Engineer: Which target is this, and what are the two sequences?

Analyst: The target is an EthD domain-containing protein from Actinomycetes.

Target sequence: MHRITIQYGAPADPEAFEQHYTEVHVPLASTLPGLRRYVRSHPRGMGGDAPYLVAELWFDDADALKAALKSPEMAETAADAQTLDVASMTTFTGEVIETEL

Starting nanobody, the first baseline: QVQLVESGGGLVQPGGSLRLSCAASGITFSDNYMGWYRQAPGKQRELVARSDDDGSKDYADSVKGRFTISRDNDKSTVYLQMNSLKPEDTAVYYCNIYYFDVERLQINLSWGQGTQVTVSS

In silico complex, binder last:
Amino acid sequence: MHRITIQYGAPADPEAFEQHYTEVHVPLASTLPGLRRYVRSHPRGMGGDAPYLVAELWFDDADALKAALKSPEMAETAADAQTLDVASMTTFTGEVIETEL
Amino acid sequence: QVQLVESGGGLVQPGGSLRLSCAASGITFSDNYMGWYRQAPGKQRELVARSDDDGSKDYADSVKGRFTISRDNDKSTVYLQMNSLKPEDTAVYYCNIYYFDVERLQINLSWGQGTQVTVSS
């Protein structure tokens, strides 16, 4: 599997951010072709700084991830992401290597 | 760097028409999406119309049948023909371009500075 990870810095207005993210951004990003899993977390630093929110979008493979990145749905999702008033936004992709437990 | 220049905004009476233009410069890639968004005072920026590089088009429900997006890929220009304009169409209209750079693994999104459309009697 492959995923896109987005790390959001602190929003200027956390309540407004959460409302917009949940009501507008999530439904929009959920239309991405080939999307298998969409999760997010509000991390806490372990003795240091942490992002405000970490989002993960999961795809079957690298080709499915590329197709999503080239999609018109991603064009609209990226446009909405730029309206999010956050201190920073760091985006990266990678293969997910799972260790069986 | 991609730069976008919008034109064609203005003041018009209800039922009137306007044609917006957006010229892109500095494009070094062929696969992209160009579109129009609008933002009225106190409202969120919303998609109005998008034109894909394969000729596919998408419209907001509120403008279907009244607005037409067209695209000249050779000139890297997108147009929005706005007919039967209503006071509710009053907003700043923004052009954008989206592309994914496969070699750099990079999302690219650029906006114009916007053009005001005012529909008022």

Every structure and binding effect discussed here is computed; none has been measured. Residues are numbered sequentially along each chain.

Engineer: Take a variant with two changes in CDR3, Asn96 to Gln and Tyr98 to Val. How does binding shift, if at all?

Analyst: It is predicted to shift sharply downward, so the baseline stays. In the baseline, Tyr98 hydrogen-bonds through its side chain to the backbone of the target's Leu69 and lies against Met74, Ala75 and Ala78. Asn96 only grazes Ala79. The model finds no reliable placement for the variant, so there are no new contacts to compare. Losing tyrosine's ring and hydroxyl may matter most, but the two changes came together and the blame can't be divided.

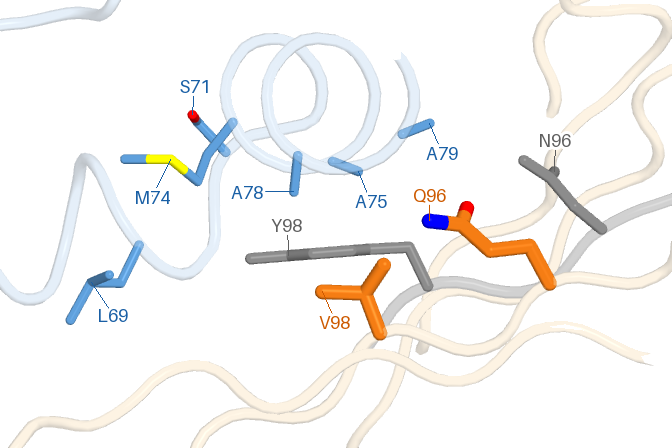
Close-up of Asn96 to Gln and Tyr98 to Val, with the old side chains gray, the new ones orange and target residues including Leu69, Met74, Ala75 and Ala78 blue. These views use one predicted model apiece and draw its polar contacts as dashes; a bond that most other predictions lack is treated as absent in the text.

Engineer: Is binding impaired by Tyr98 to Arg alone?

Analyst: Yes, badly impaired, according to the predictions, and the baseline is unchanged. The tyrosine's neighbors on the target are mostly nonpolar: Met74, Ala75 and Ala78. Arginine is long and positively charged, a poor match for that surface, which probably explains the drop. The modelled variant has no dependable pose, so its own contacts can't confirm this.

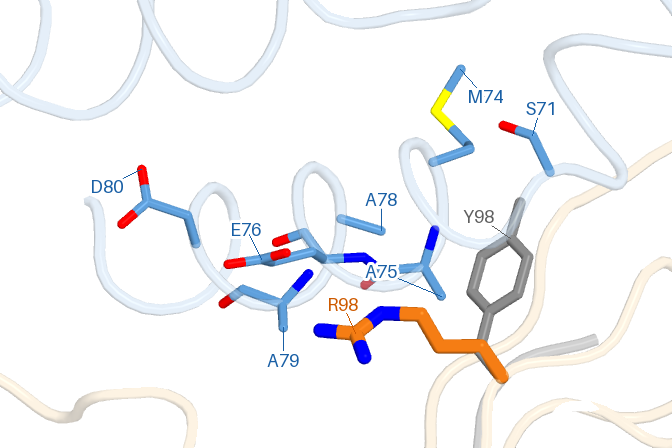
Close-up of Tyr98 to Arg, laid onto the earlier design's pose, near the target's Met74, Ala75 and Ala78.

Engineer: Next, Tyr33 to Arg in CDR1 together with Phe100 to Thr in CDR3. Does binding get worse or better?

Analyst: Worse, most likely, so neither change is kept. The baseline's Tyr33 hydrogen-bonds to the backbone of the target's Lys70 and touches Lys70, Ser71, Pro72 and Ala75. Arg33 keeps the hydrogen bond but otherwise rests only on Pro72. Thr100 still reaches Leu69, as Phe100 did, though with a much smaller side chain. Nearby, the binder's Val102 and Leu105 gain contacts with Lys70 and Lys66, while its Arg50 loses Pro72. Reduced nonpolar contact is a plausible cause, but the pair can't be separated here.

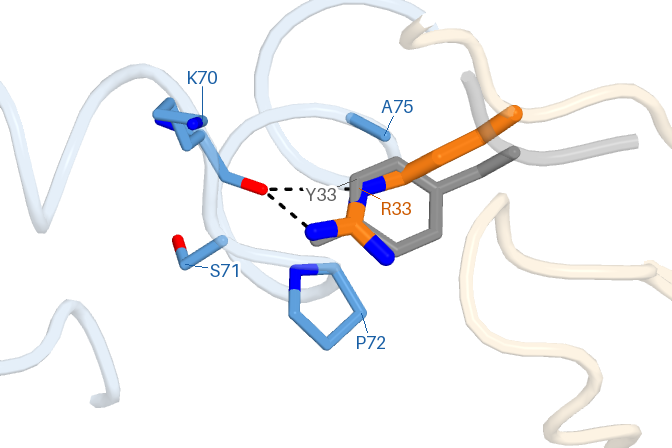
Close-up of Tyr33 to Arg beside the target's Lys70, Ser71, Pro72 and Ala75.

Engineer: Does Tyr33 to Asp, on its own, make this a weaker binder of the target?

Analyst: Yes, a much weaker one by prediction. The baseline still has Tyr33. Aspartate is short and charged, so it can't replace the tyrosine's broad contact with Pro72 and Ala75. Lys70 is close by, yet the opposite charge evidently doesn't rescue the variant. The model can't settle on a placement, so this remains an inference from side-chain chemistry.

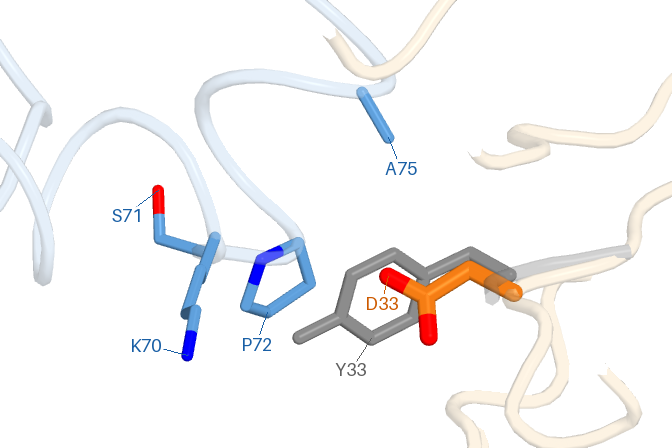
Close-up of Tyr33 to Asp, laid onto the earlier design's pose, near the target's Lys70, Ser71, Pro72 and Ala75.

Engineer: Could Leu109 to Val, late in CDR3, boost affinity for the target?

Analyst: No, predicted binding stays about level, and the baseline keeps its leucine. Leu109 sits against the target's Ala78, Ala79 and Gln82. Val109 holds on to Ala78 and Gln82 but gives up Ala79. Valine is slightly smaller and still nonpolar, which probably explains why so little changes.

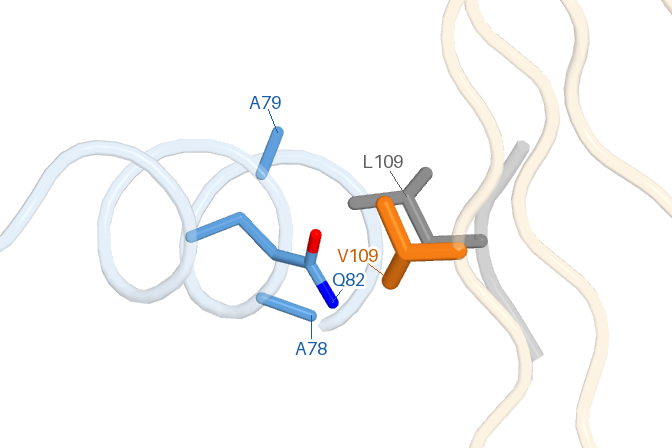
Close-up of Leu109 to Val beside the target's Ala78, Ala79 and Gln82.

Engineer: Back to position 98. How does binding shift with the Tyr98 to Trp variant?

Analyst: Far downward, in the predictions, so Tyr98 remains in the baseline. Tryptophan is aromatic too, but it is bulkier and lacks tyrosine's hydroxyl, the group that could serve the hydrogen bond to Leu69's backbone. Either difference could be to blame. With no trustworthy pose for the variant, the contacts don't say which.

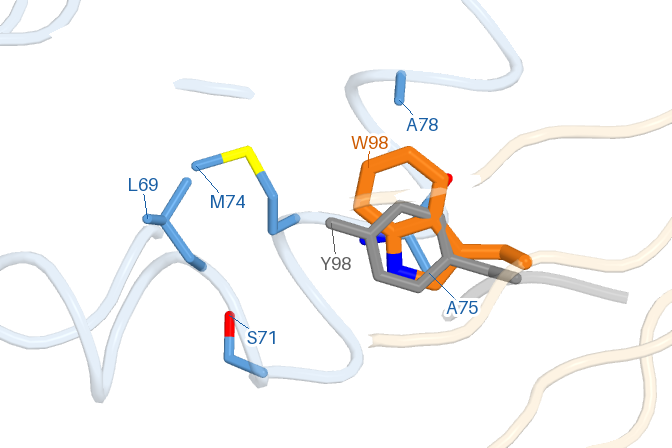
Close-up of Tyr98 to Trp near the target's Leu69, Met74, Ala75 and Ala78.

Engineer: Is binding impaired by Arg50 to Glu in CDR2?

Analyst: Yes, severely, the model suggests, and the baseline stands. Arg50 forms a salt bridge with the target's Glu76 and also touches Pro72. Glutamate reverses the charge, so attraction to Glu76 would become repulsion. That is the likely reason, although the variant again has no settled pose to inspect.

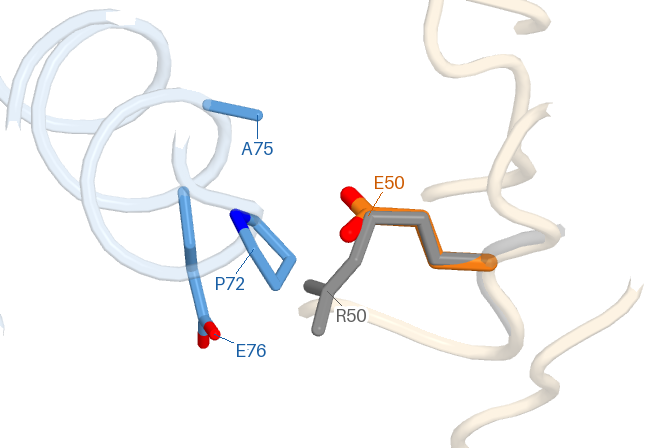
Close-up of Arg50 to Glu, laid onto the earlier design's pose, near the target's Pro72, Ala75 and Glu76.

Engineer: What about Leu109 to Asn: worse or better?

Analyst: Much worse, most likely, and the change is dropped. The leucine's nonpolar contacts with the target's Ala78, Ala79 and Gln82 disappear. In their place, Asn109 makes a hydrogen bond to the backbone of Ala78. That one polar contact probably can't pay for the lost nonpolar ones. Valine, which kept most of them, was predicted to hold level here.

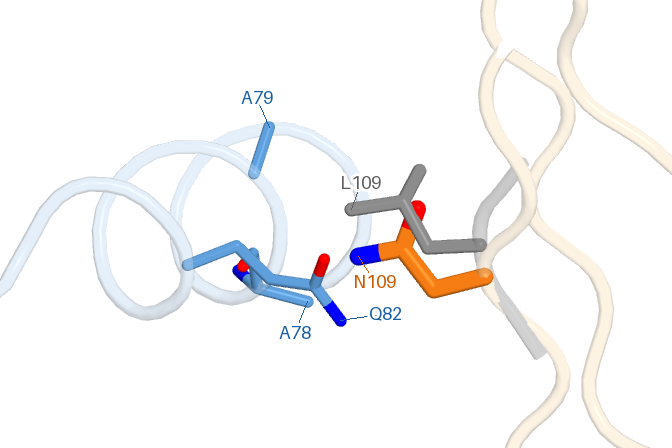
Close-up of Leu109 to Asn beside the target's Ala78, Ala79 and Gln82.

Engineer: Does Asp58 to Lys, in CDR2, make the binder weaker?

Analyst: Not weaker; stronger, in fact, by prediction. This change is carried forward, so the baseline now has Lys58. The original Asp58 sits close to the target's Glu76, placing two negative charges near each other. Lys58 contacts Glu76 and forms a salt bridge with it. Replacing repulsion with attraction is the likely source of the gain.

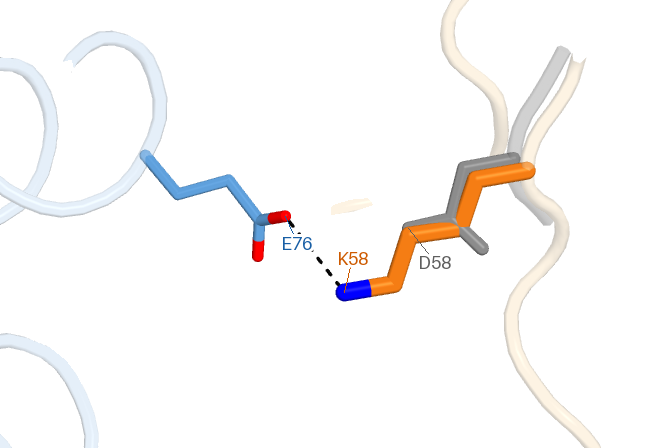
Close-up of Asp58 to Lys beside the target's Glu76.

Engineer: On that new baseline, could Val102 to Ala in CDR3 boost binding?

Analyst: No, binding is expected to stay about level, and the change isn't adopted. Val102 makes only slight contact with the target's Lys70, and Ala102 has no steady contact with the target at all. Trimming a side chain that was contributing little would be expected to cost little.

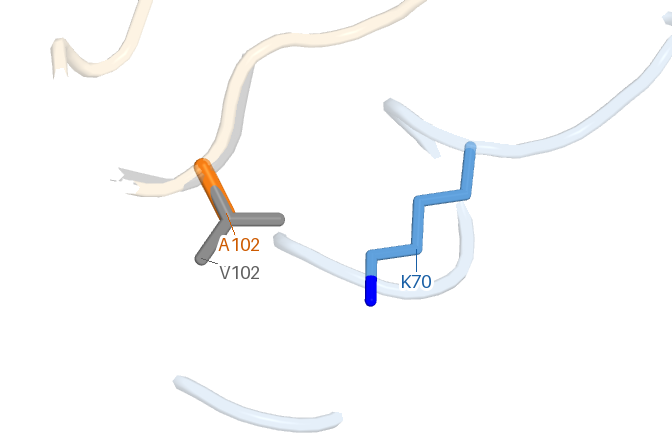
Close-up of Val102 to Ala near the target's Lys70.

Engineer: Now the same Val102 to Ala, joined by Tyr33 to Ile. How does binding shift?

Analyst: Upward, in the predictions, and both changes enter the baseline. Ile33 loses the tyrosine's hydrogen bond to Lys70's backbone and its contacts with Lys70 and Ser71, but keeps Pro72 and Ala75. Ala102 merely brushes Lys66. Since Val102 to Ala was level by itself, the gain probably comes from Tyr33 to Ile, though that change isn't tested alone. A compact, nonpolar side chain seems to suit Pro72 and Ala75, even without the hydrogen bond.

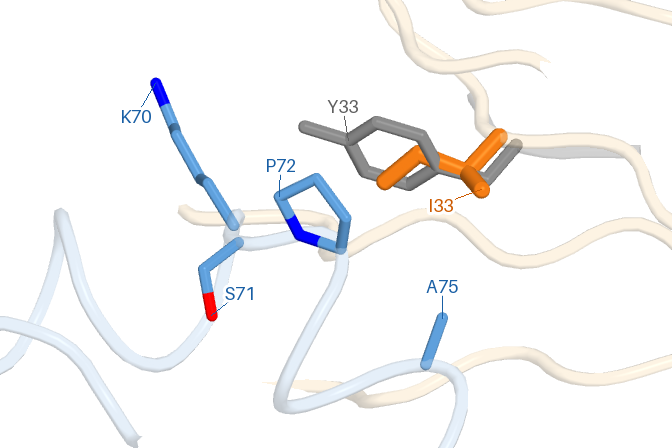
Close-up of Tyr33 to Ile near the target's Lys70, Ser71, Pro72 and Ala75.

Engineer: Is binding impaired by Leu105 to Phe, also in CDR3?

Analyst: No, it's predicted to be preserved, at about the same level, so the baseline keeps Leu105. That leucine has only marginal contact with the target's Thr93. Phe105 reaches both Thr93 and Leu69, but the binder's Ile107 loses its own contact with Leu69. One nonpolar contact appears to be traded for another, which may be why nothing is gained.

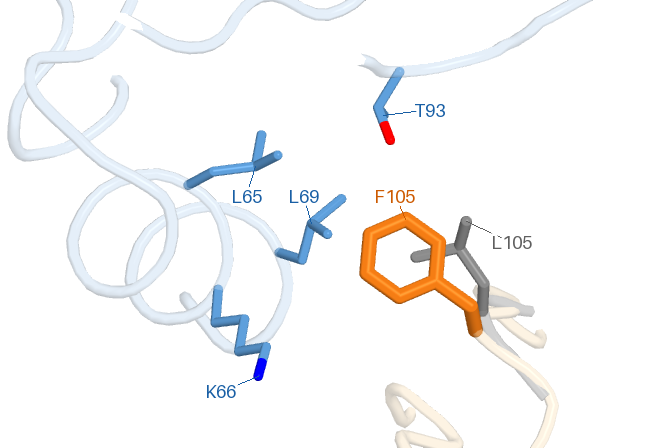
Close-up of Leu105 to Phe near the target's Lys66, Leu69 and Thr93.

Engineer: Does Phe100 to Glu make binding worse or better?

Analyst: Worse, most likely, and Phe100 stays in the baseline. The phenylalanine rests against the target's Leu69 and Lys70. Glu100 gains a salt bridge with Lys70 but loses Leu69, while the binder's Gln44 picks up an extra contact with His20. The new charge pair seemingly doesn't make up for the missing nonpolar contact with Leu69.

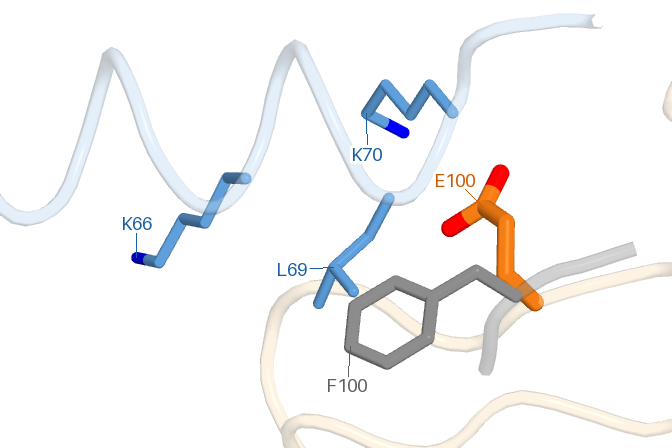
Close-up of Phe100 to Glu beside the target's Lys66, Leu69 and Lys70.

Engineer: Does pairing Phe100 to Val with Leu109 to Val give a weaker binder?

Analyst: Yes, a weaker one by prediction, so neither is kept. Val100 still touches Leu69 but loses Lys70. Val109 keeps Ala78 and Gln82 but loses Ala79. Gln44 again gains contact with His20. Leu109 to Val was level alone on the starting design, which points toward the smaller side chain at 100. Still, the pair wasn't separated on this baseline.

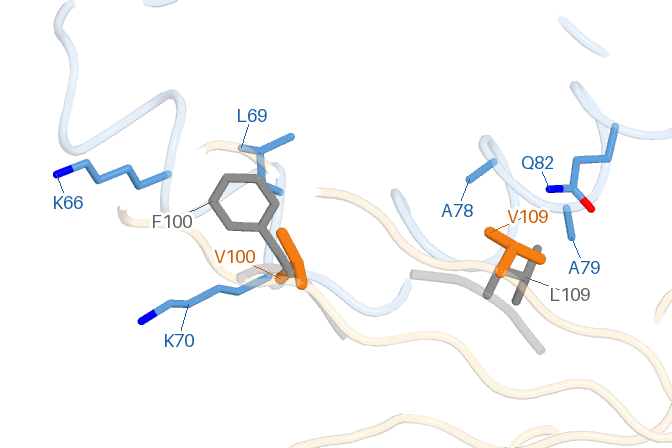
Close-up of Phe100 to Val and Leu109 to Val near target residues including Leu69, Lys70, Ala78 and Ala79.

Engineer: Could Tyr98 to Val, this time without any change at 96, improve affinity?

Analyst: No, it likely reduces binding by a wide margin, and the baseline keeps Tyr98. Here the model does show contacts: Val98 retains Ala75 but loses Met74, Ala78 and the hydrogen bond to Leu69's backbone. Phe100 gains Lys66 and Ile107 gains Met74, without rescuing the variant. Valine has neither the aromatic ring nor the hydroxyl, so both kinds of contact suffer.

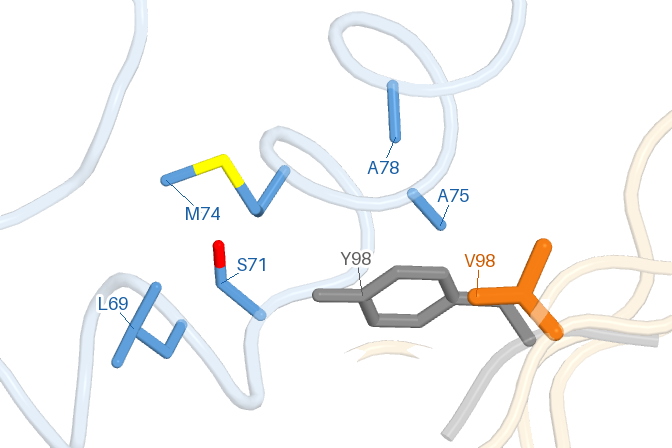
Close-up of Tyr98 to Val near the target's Leu69, Met74, Ala75 and Ala78.

Engineer: And Arg50 to Val with Leu109 to Gln: how does binding shift?

Analyst: Strongly downward, as modelled, and the baseline is unchanged. Val50 loses the salt bridge with Glu76 and has only a faint contact with Pro72. Gln109 keeps Ala78 but loses Ala79 and Gln82. Elsewhere, Ile33 gains Ser71 and Asp52 loses Pro72. A missing charge pair and a more polar residue at 109 could both contribute; the variant doesn't show their shares.

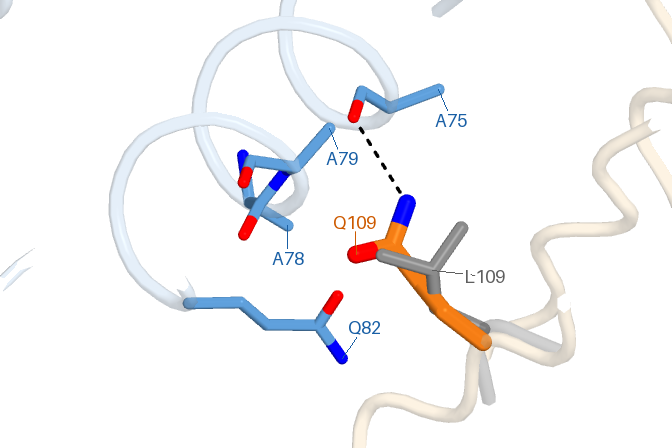
Close-up of Leu109 to Gln near the target's Ala75, Ala78, Ala79 and Gln82.

Engineer: So which design is the best overall?

Analyst: The baseline carrying Asp58 to Lys, Tyr33 to Ile and Val102 to Ala. It is predicted to bind far better than the starting design, with a confidently modelled interface.

Final design: QVQLVESGGGLVQPGGSLRLSCAASGITFSDNIMGWYRQAPGKQRELVARSDDDGSKKYADSVKGRFTISRDNDKSTVYLQMNSLKPEDTAVYYCNIYYFDAERLQINLSWGQGTQVTVSS

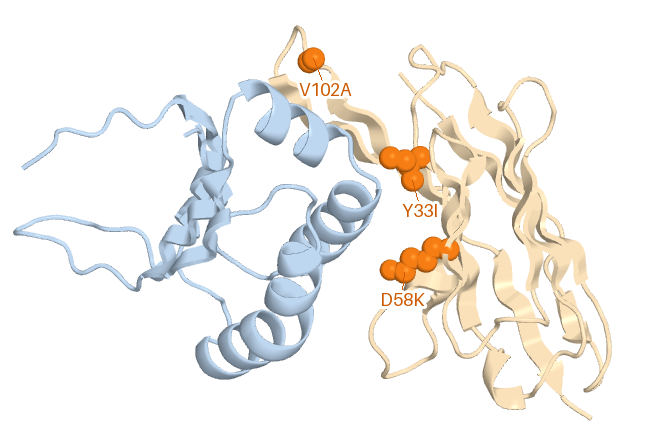
The whole final complex, with the target pale blue, the binder pale orange and the side chains that differ from the start shown as orange spheres.

Engineer: What does this target want from a binder?

Analyst: The predictions favor a mostly nonpolar surface with well-placed positive charge. Tyr98 is the clearest requirement: arginine, tryptophan and valine all fare far worse there. It serves Leu69's backbone along with Met74, Ala75 and Ala78.

Near Glu76, the binder wants positive charge. Lys58 helps, and Arg50 should stay; glutamate at 50 is strongly disfavored, while valine there was tried only alongside another change.

Position 33, facing Pro72 and Ala75, seems to favor compact, nonpolar isoleucine. Aspartate is very unfavorable, and arginine did poorly in a pair. Position 109 needs a nonpolar side chain for Ala78 and its neighbors: leucine or valine, not asparagine, and probably not glutamine.

At 100, keep phenylalanine against Leu69. Glutamate is worse despite its salt bridge, and the smaller threonine and valine appeared only in losing pairs. Positions 102 and 105 look tolerant of the changes tried, so they offer less leverage. Above all, avoid negative charge near Glu76, and don't expect a new polar contact to repay lost nonpolar ones.